The target is an IMD domain-containing protein.

Target sequence: MCMRHRSIETKLRHFTNALMEGLVTPLQDRIEEWKKTANLLDKDHAKEYKRSRQEIKRKSSDTMKLQKKARKGRGNLRPQLDSAMQDVSDLYLLMGETEKQAVRRALLEERGRYCFFINLLKPVVVSTDLGSAYPNPNP

Starting binder: QSFVARVFSKSSKNGSGKNRVKPIKQRAKSIKKRSGGDDDVVVLLVKLAEALADIAEEVAEEGDELTALLLSSIASSLAFVADILLSSR

This is the structural model for those sequences.
């Protein structure tokens, strides 16, 4: 009984130390890089979004000016107005694609963090003999 | 809430990562009080659980709820094992 308890505690101590060295310390070392990457993704998204909104605002304003000109009735401006309205629609579609790509980049970072975590954990599990060291219950 | 935090997190509820960490830290504090620091394995398990809980909290603040869940789950299991070992003495 006493030797089985000490054998279990010795294996737990080895596992705990292996987790500290193989998982916790590498994660602690990586946290600042993760913060930097998240901040960069946020800044890039904010810049892309602002540029998209500014371009849509400018083109929408130009289209409204053309619409007023068309109502005043000199010449046929319908082809130009139709084209301008299509350009605004295209800018909204482009903004949607830009937003999708920003989301995709963030999801890739999240997956990369998960993969990093699993790759740290796998050698610790293999090296600590957890599967073969399962204690038999002793009533 | 930042753009990246929203992408990382699907939950609309506040404090999901911090809520998971608080019980772990409370259990660790209780175990330290009960152990008196006289058992190397129990002390090591508690220190590891606290370190993982602290990391889980940091990544949860960034909105990384998946990583926070994984770390807090491991921390909770380690604290539970420490509690069992202390209670078996």

Every structure and every effect on binding described here is a computed prediction, not a measurement.

## Variant 1: I55V

Binder Ile55, in helix 3, rests against target Val24 and Gln28. I'd call I55V a predicted loser for binding, so the starting design remains the baseline. Valine keeps Gln28 but trades Val24 for Ile31. New contacts elsewhere don't compensate, which suggests that isoleucine's extra reach matters.

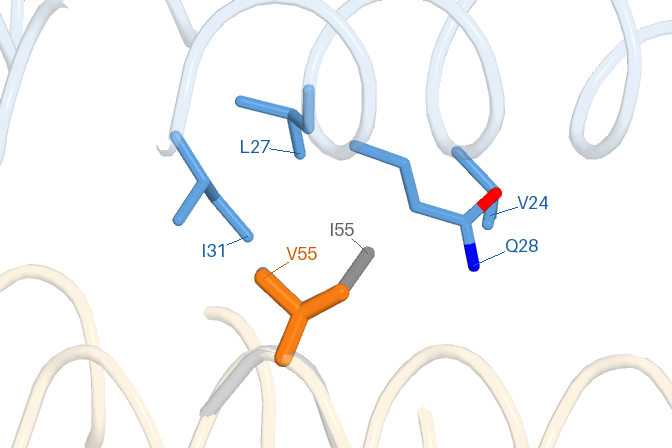
I55V near target Val24, Leu27, Gln28 and Ile31, with the old side chain gray, the new one orange and target residues blue. Throughout, dashed lines are the polar contacts of just the one model drawn; the discussion ignores those that don't recur across predictions.

## Variant 2: F3Y

In helix 1, Phe3 touches target His45, Ala102 and Val103, and its backbone hydrogen-bonds to Asp42. Should the binder carry F3Y, its predicted affinity holds steady. Tyrosine keeps those contacts and adds a hydrogen bond to Val103's backbone, perhaps only repaying the cost of desolvating its hydroxyl. Phe3 stays.

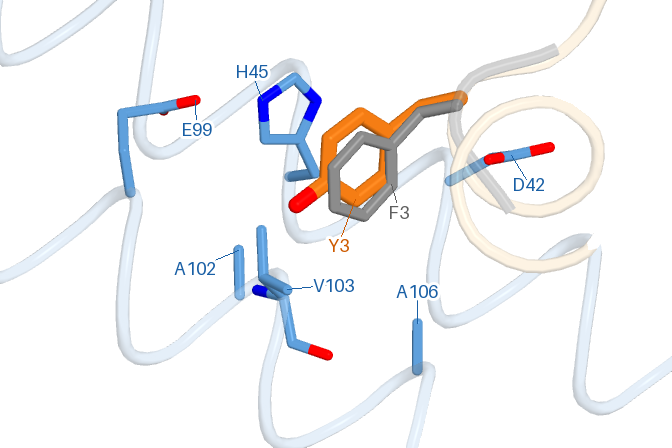
F3Y beside target Asp42, His45, Ala102 and Val103.

## Variant 3: D64S+L70R

Loop residue Asp64 forms a salt bridge with target Arg113 near Glu110, while Leu70 in helix 4 lies against target Tyr114 and Phe117. After D64S+L70R, modelled affinity matches the baseline, and neither replacement is kept. Ser64 hydrogen-bonds to Arg113, and Arg70 retains both rings while hydrogen-bonding to Tyr114, so this may be an even trade.

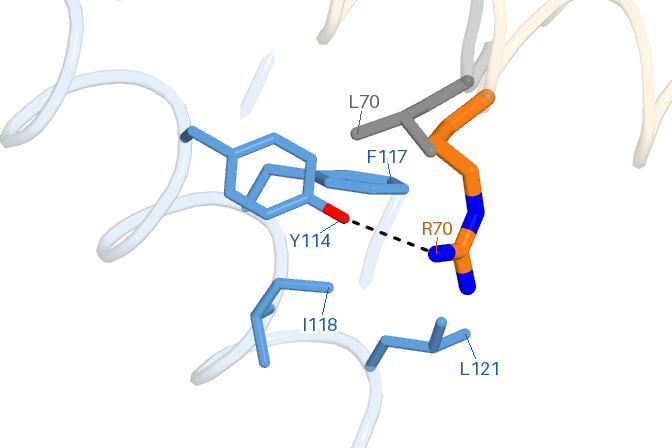
L70R beside target Tyr114 and Phe117.

## Variant 4: F8M

Phe8, in helix 1, leans on target Glu109, Glu110 and Arg113. I'd call F8M a predicted winner, and it enters the baseline. Methionine touches both glutamates without gaining a partner; possibly its flexible chain fits these long, charged side chains more easily than phenylalanine does.

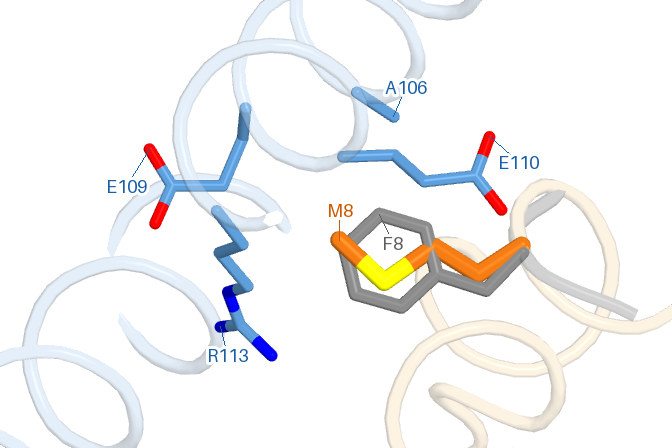
F8M among target Glu109, Glu110 and Arg113.

## Variant 5: T67F

Thr67, in helix 4, touches only target Trp34. With T67F, the binder's affinity is expected to rise, and the replacement is kept. Phe67 reaches target Trp34, Arg113, Tyr114 and Phe117 and makes a backbone hydrogen bond to Tyr114. The ring probably fills an aromatic pocket too large for threonine.

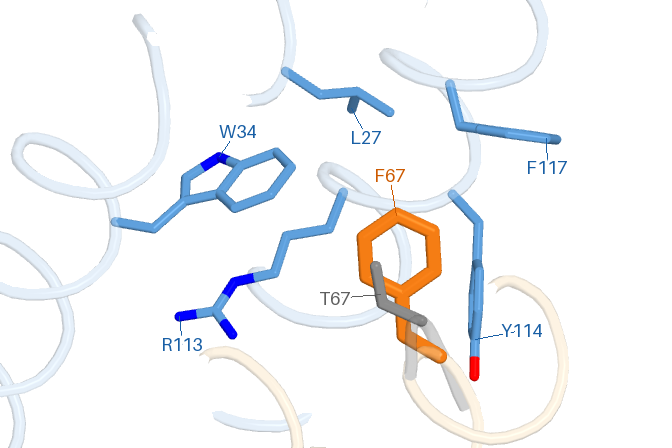
T67F among target Trp34, Arg113, Tyr114 and Phe117.

## Variant 6: V4I+M8F

In helix 1, Val4 contacts target Leu41 and Asp42, and Met8 now meets target Glu109, Glu110 and Arg113. After V4I+M8F, computed affinity drops below the baseline, so both are discarded. Ile4 adds target Ala38 and Ala106, but Phe8 misses Glu109, and binder Ser2 loses its hydrogen bond to Asp42. Undoing F8M is a plausible cause, though V4I isn't tested alone.

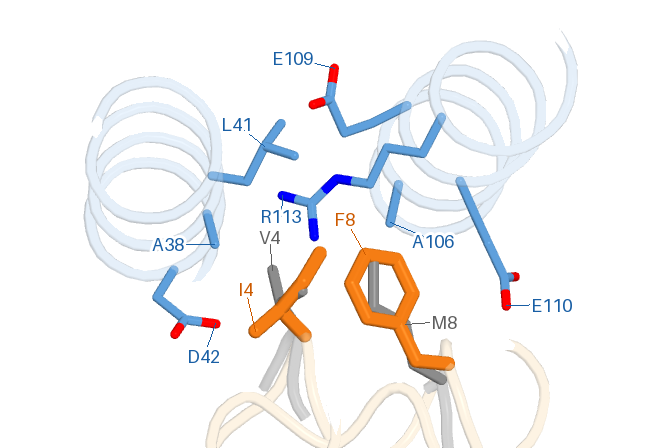
V4I+M8F near target Ala38, Leu41, Asp42, Glu110 and Arg113.

## Variant 7: D40Q

Asp40, in helix 3, makes a salt bridge with target Arg13. I'd call D40Q a loser in the prediction, so Asp40 stays. Glutamine only grazes Arg13, and the bridge from binder Arg89 to target Glu9 also disappears. The negative charge seems to help seat this end of the helix.

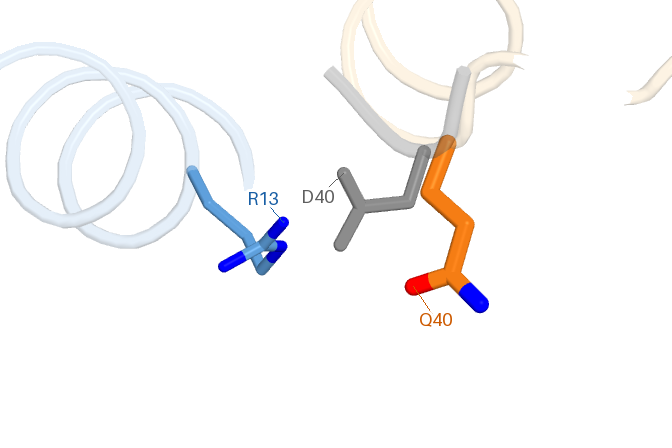
D40Q next to target Arg13.

## Variant 8: A51R

Ala51, in helix 3, just brushes target Val24 and Gln28. Should the binder carry A51R, its modelled affinity falls, so alanine remains. Arginine actually adds packing against target Met20 and Val24. The contacts don't explain the loss, although a charge on that hydrophobic patch could be costly.

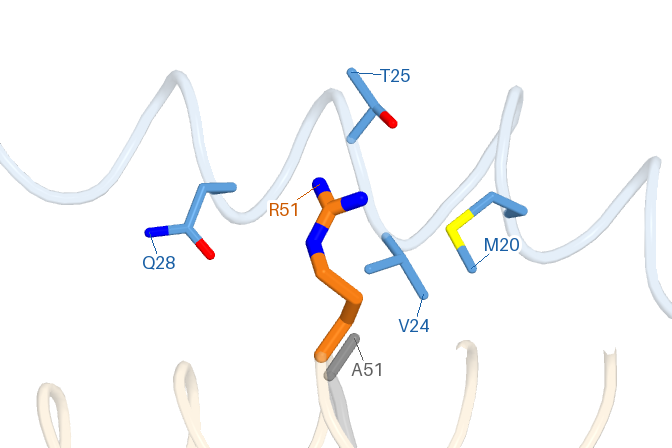
A51R near target Met20, Val24 and Gln28.

## Variant 9: V41I+L66E

Binder Val41 in helix 3 touches target Glu9, Leu12 and Arg13; Leu66 in helix 4 touches target Tyr114. After V41I+L66E, the binder shows a predicted loss, and the pair is dropped. Ile41 keeps the same partners, while Glu66 leaves Tyr114 and sits near target Glu110. I suspect charge repulsion, but the two effects aren't separated.

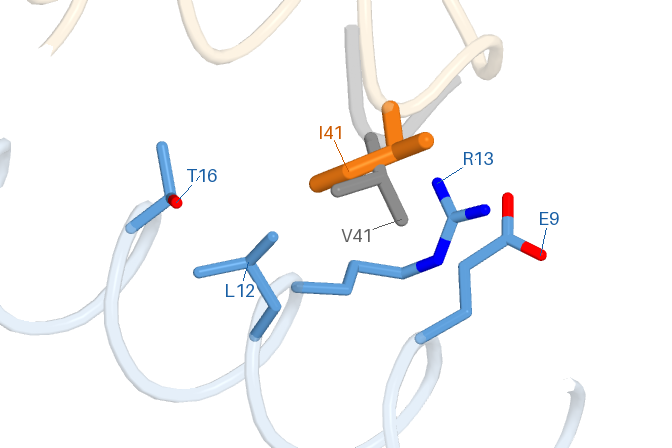
V41I beside target Glu9, Leu12 and Arg13.

## Variant 10: L44V

Leu44, in helix 3, makes only glancing contact with target Arg13, Thr16 and Asn17. I'd call L44V a heavy loser for predicted binding, and leucine stays. Valine settles against Thr16, and binder Met8 loses target Arg113. That hardly explains so large a drop; valine's shorter reach and poorer helix propensity may contribute.

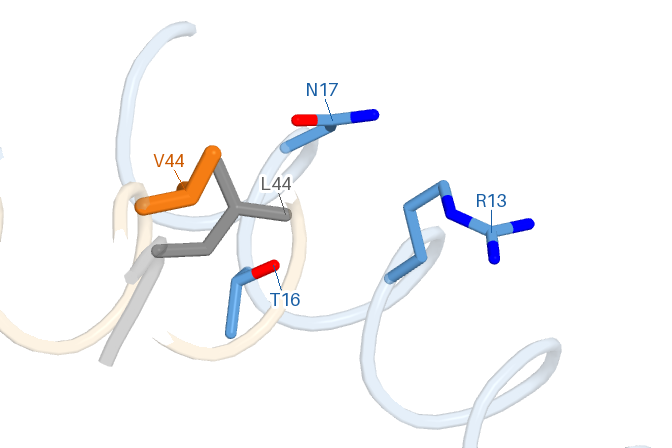
L44V facing target Arg13, Thr16 and Asn17.

## Variant 11: L66N

Binder Leu66, which lies against target Tyr114, now changes alone. With L66N, expected affinity holds steady and the baseline stands. Asn66 makes a backbone hydrogen bond to Tyr114. Leucine's packing thus looks dispensable, which fits the idea that glutamate's charge is a liability here.

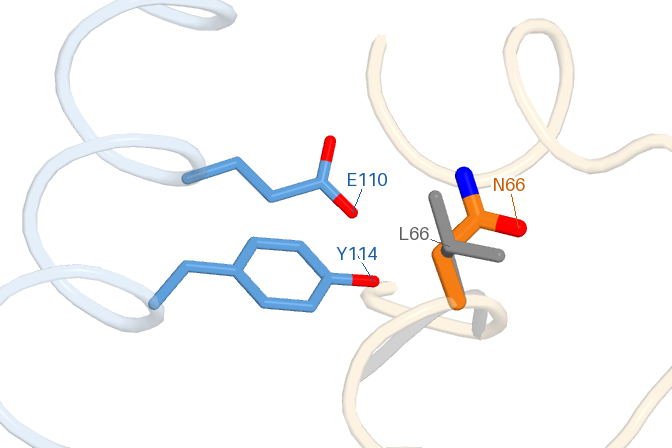
L66N near target Glu110 and Tyr114.

## Variant 12: I55K

In the current baseline, binder Ile55 sits against target Leu27, Gln28 and Ile31. After I55K, predicted affinity falls sharply, and the replacement is rejected. The variant can't be placed reliably on the target, so its contacts are unknown. Burying a charge against this largely hydrophobic surface is a likely problem.

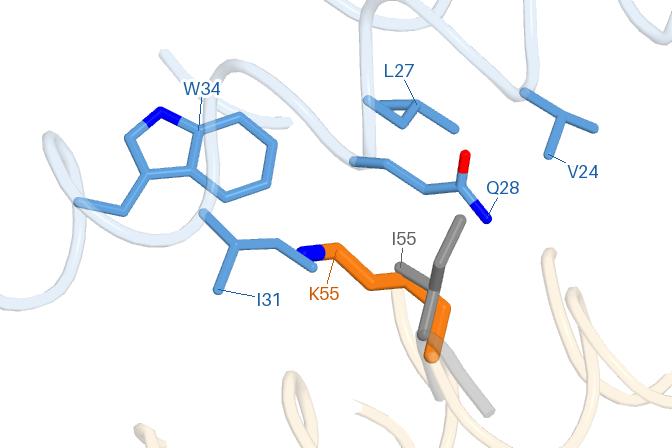
I55K laid onto the earlier design's pose, near target Leu27, Gln28 and Ile31.

## Variant 13: M8Y+L44Q

Binder Met8 contacts target Glu109, Glu110 and Arg113, while Leu44 skims target Arg13, Thr16 and Asn17. I'd call M8Y+L44Q neutral for modelled binding, and neither is adopted. Tyr8 keeps Glu110 and Arg113. Gln44 hydrogen-bonds to Thr16 and rests on Arg13, which loses its bridge to binder Asp40. Both replacements may be harmless, or their effects may cancel.

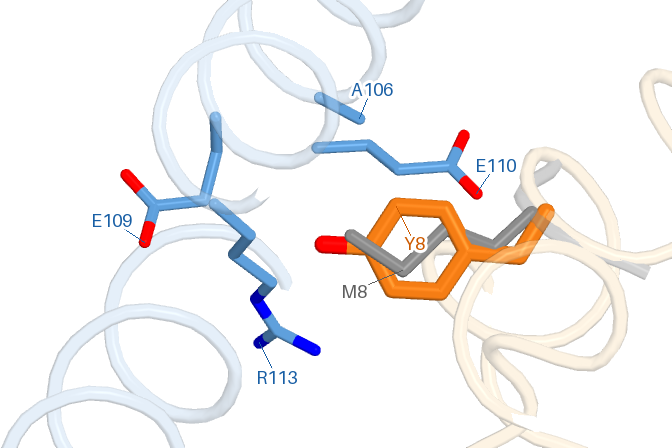
M8Y among target Glu109, Glu110 and Arg113.

## Variant 14: S11G+V41L

Ser11 in helix 1 hydrogen-bonds to target Glu110, and binder Val41 touches target Glu9, Leu12 and Arg13. Should the binder carry S11G+V41L, its predicted affinity rises, so both join the baseline. Gly11 has no consistent target contact, and leucine keeps valine's partners. Leucine might fit or support the helix better, but the contacts don't explain the gain, and neither replacement can take sole credit.

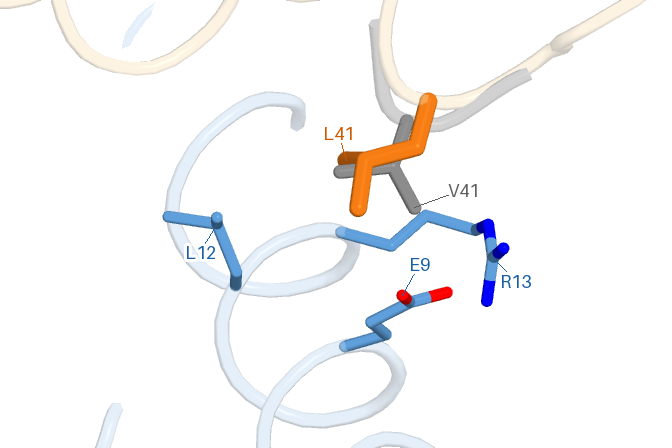
V41L against target Glu9, Leu12 and Arg13.

## Variant 15: V7I+E58D

Val7 in helix 1 meets target Val103, Ala106 and Leu107. Glu58 in helix 3 touches target Ile31 and bridges to Lys35, close to Glu32. After V7I+E58D, computed affinity is level with the baseline, which stands. Ile7 keeps the same partners, while Asp58 retains only Ile31. Losing an attraction and a repulsion together may balance out.

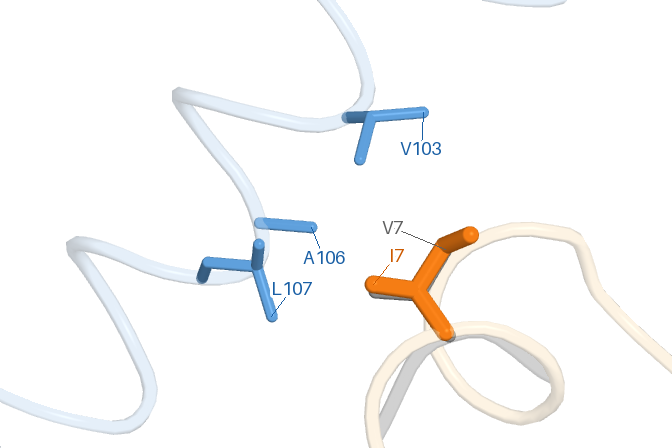
V7I against target Val103, Ala106 and Leu107.

## Variant 16: E58S

Binder Glu58, still beside target Ile31, Glu32 and Lys35, now changes alone. I'd call E58S a predicted winner, and it is carried forward. Serine keeps Ile31, and binder Val59 regains target Trp34. The aspartate variant shows those contacts too, so the difference may lie in removing the negative charge near Glu32 altogether.

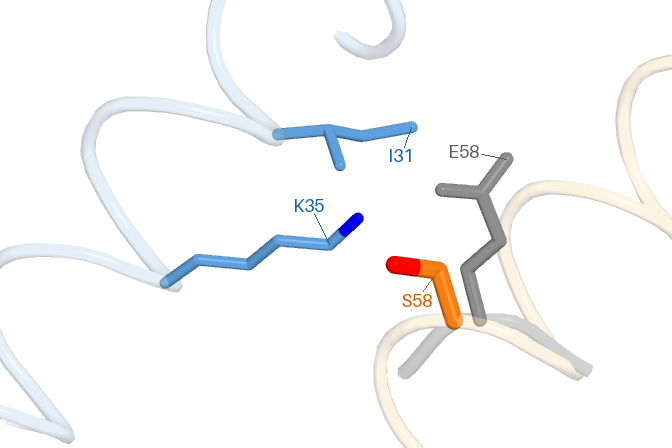
E58S beside target Ile31 and Lys35.

## Variant 17: F67R

Binder Phe67 nestles among target Trp34, Arg113 and Phe117. With F67R, expected affinity falls steeply, so phenylalanine stays. Arginine forms a salt bridge with target Glu110 and touches Tyr114, but abandons all three of the ring's partners. An ion pair apparently can't substitute for filling the aromatic pocket.

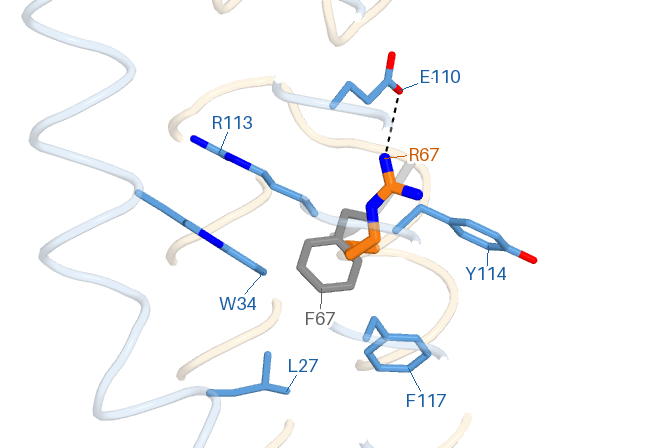
F67R among target Trp34, Glu110, Arg113, Tyr114 and Phe117.

## Variant 18: L41R

Binder Leu41 lies against target Glu9, Leu12 and Arg13. After L41R, the binder shows a modelled loss in affinity, and leucine is retained. Arg41 loses Arg13, and binder Arg89 loses its bridge to Glu9. The new positive charge may be repelled by Arg13 and disturb the neighboring ion pair.

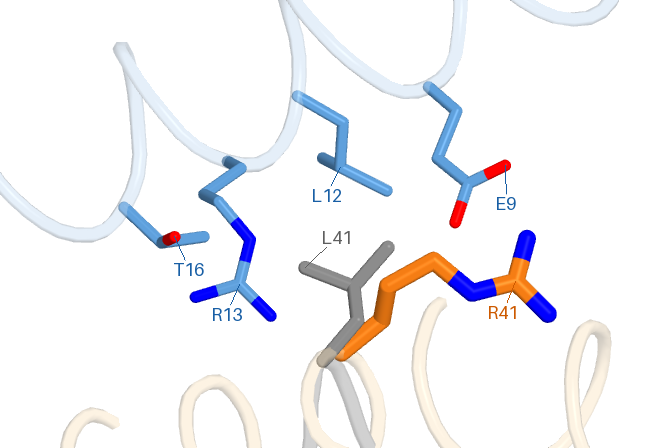
L41R near target Glu9, Leu12 and Arg13.

## Variant 19: V4G+V7T

Binder Val4 contacts target Leu41 and Asp42, and Val7 covers target Val103, Ala106 and Leu107. I'd call V4G+V7T neutral in the prediction, so the baseline is unchanged. Gly4 merely grazes Val103, Thr7 has no stable partner, and binder Ser2 and Phe3 lose their hydrogen bonds to Asp42. The contacts don't explain this tolerance; this stretch may contribute less than it appears to.

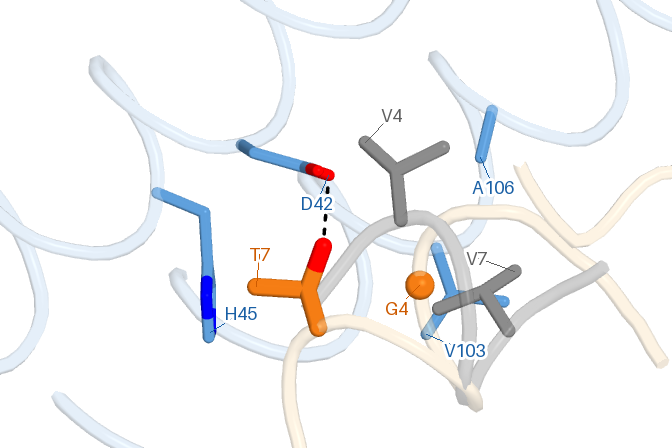
V4G+V7T with the old binder laid onto the new pose, near target Asp42, His45, Val103 and Ala106.

## The final design and what the target favors

The best design is variant 16, carrying F8M+S11G+V41L+E58S+T67F. Its predicted binding is far better than the starting design's, and its interface is modelled with confidence.

Final binder: QSFVARVMSKGSKNGSGKNRVKPIKQRAKSIKKRSGGDDDLVVLLVKLAEALADIAESVAEEGDELFALLLSSIASSLAFVADILLSSR

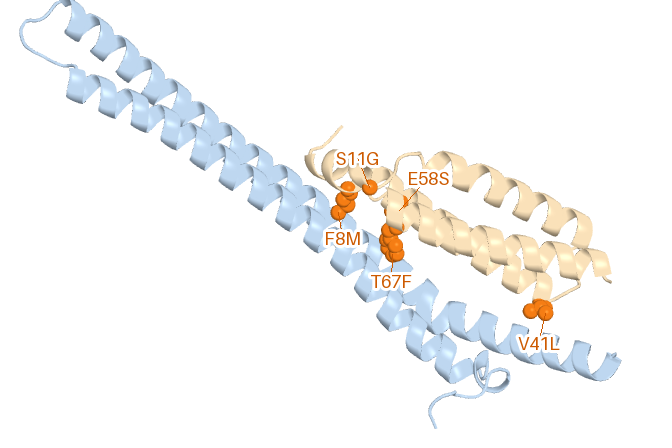
The final complex, with the target pale blue, the binder pale orange and side chains that differ from the start as orange spheres.

The predictions favor a hydrophobic face on binder helices 3 and 4. Position 67 does best with an aromatic ring against target Trp34, Arg113 and Phe117, and position 55 with isoleucine against target Leu27, Gln28 and Ile31. Leucine suits position 44, near target Thr16, and position 41, though the latter is adopted only together with Gly11. Binder Leu48, Leu52, Leu71 and Ile74 extend this face but are untested.

Around that core, the predictions favor flexible methionine over phenylalanine at binder position 8, a small neutral residue at 58, and aspartate at 40 near target Arg13. They disfavor shortening 44 or 55 to valine, placing positive charge at 41, 51, 55 or 67, and possibly putting an acid at 66 beside target Glu110. An extra hydrogen bond or salt bridge is no guarantee of better predicted binding, especially when it costs hydrophobic packing.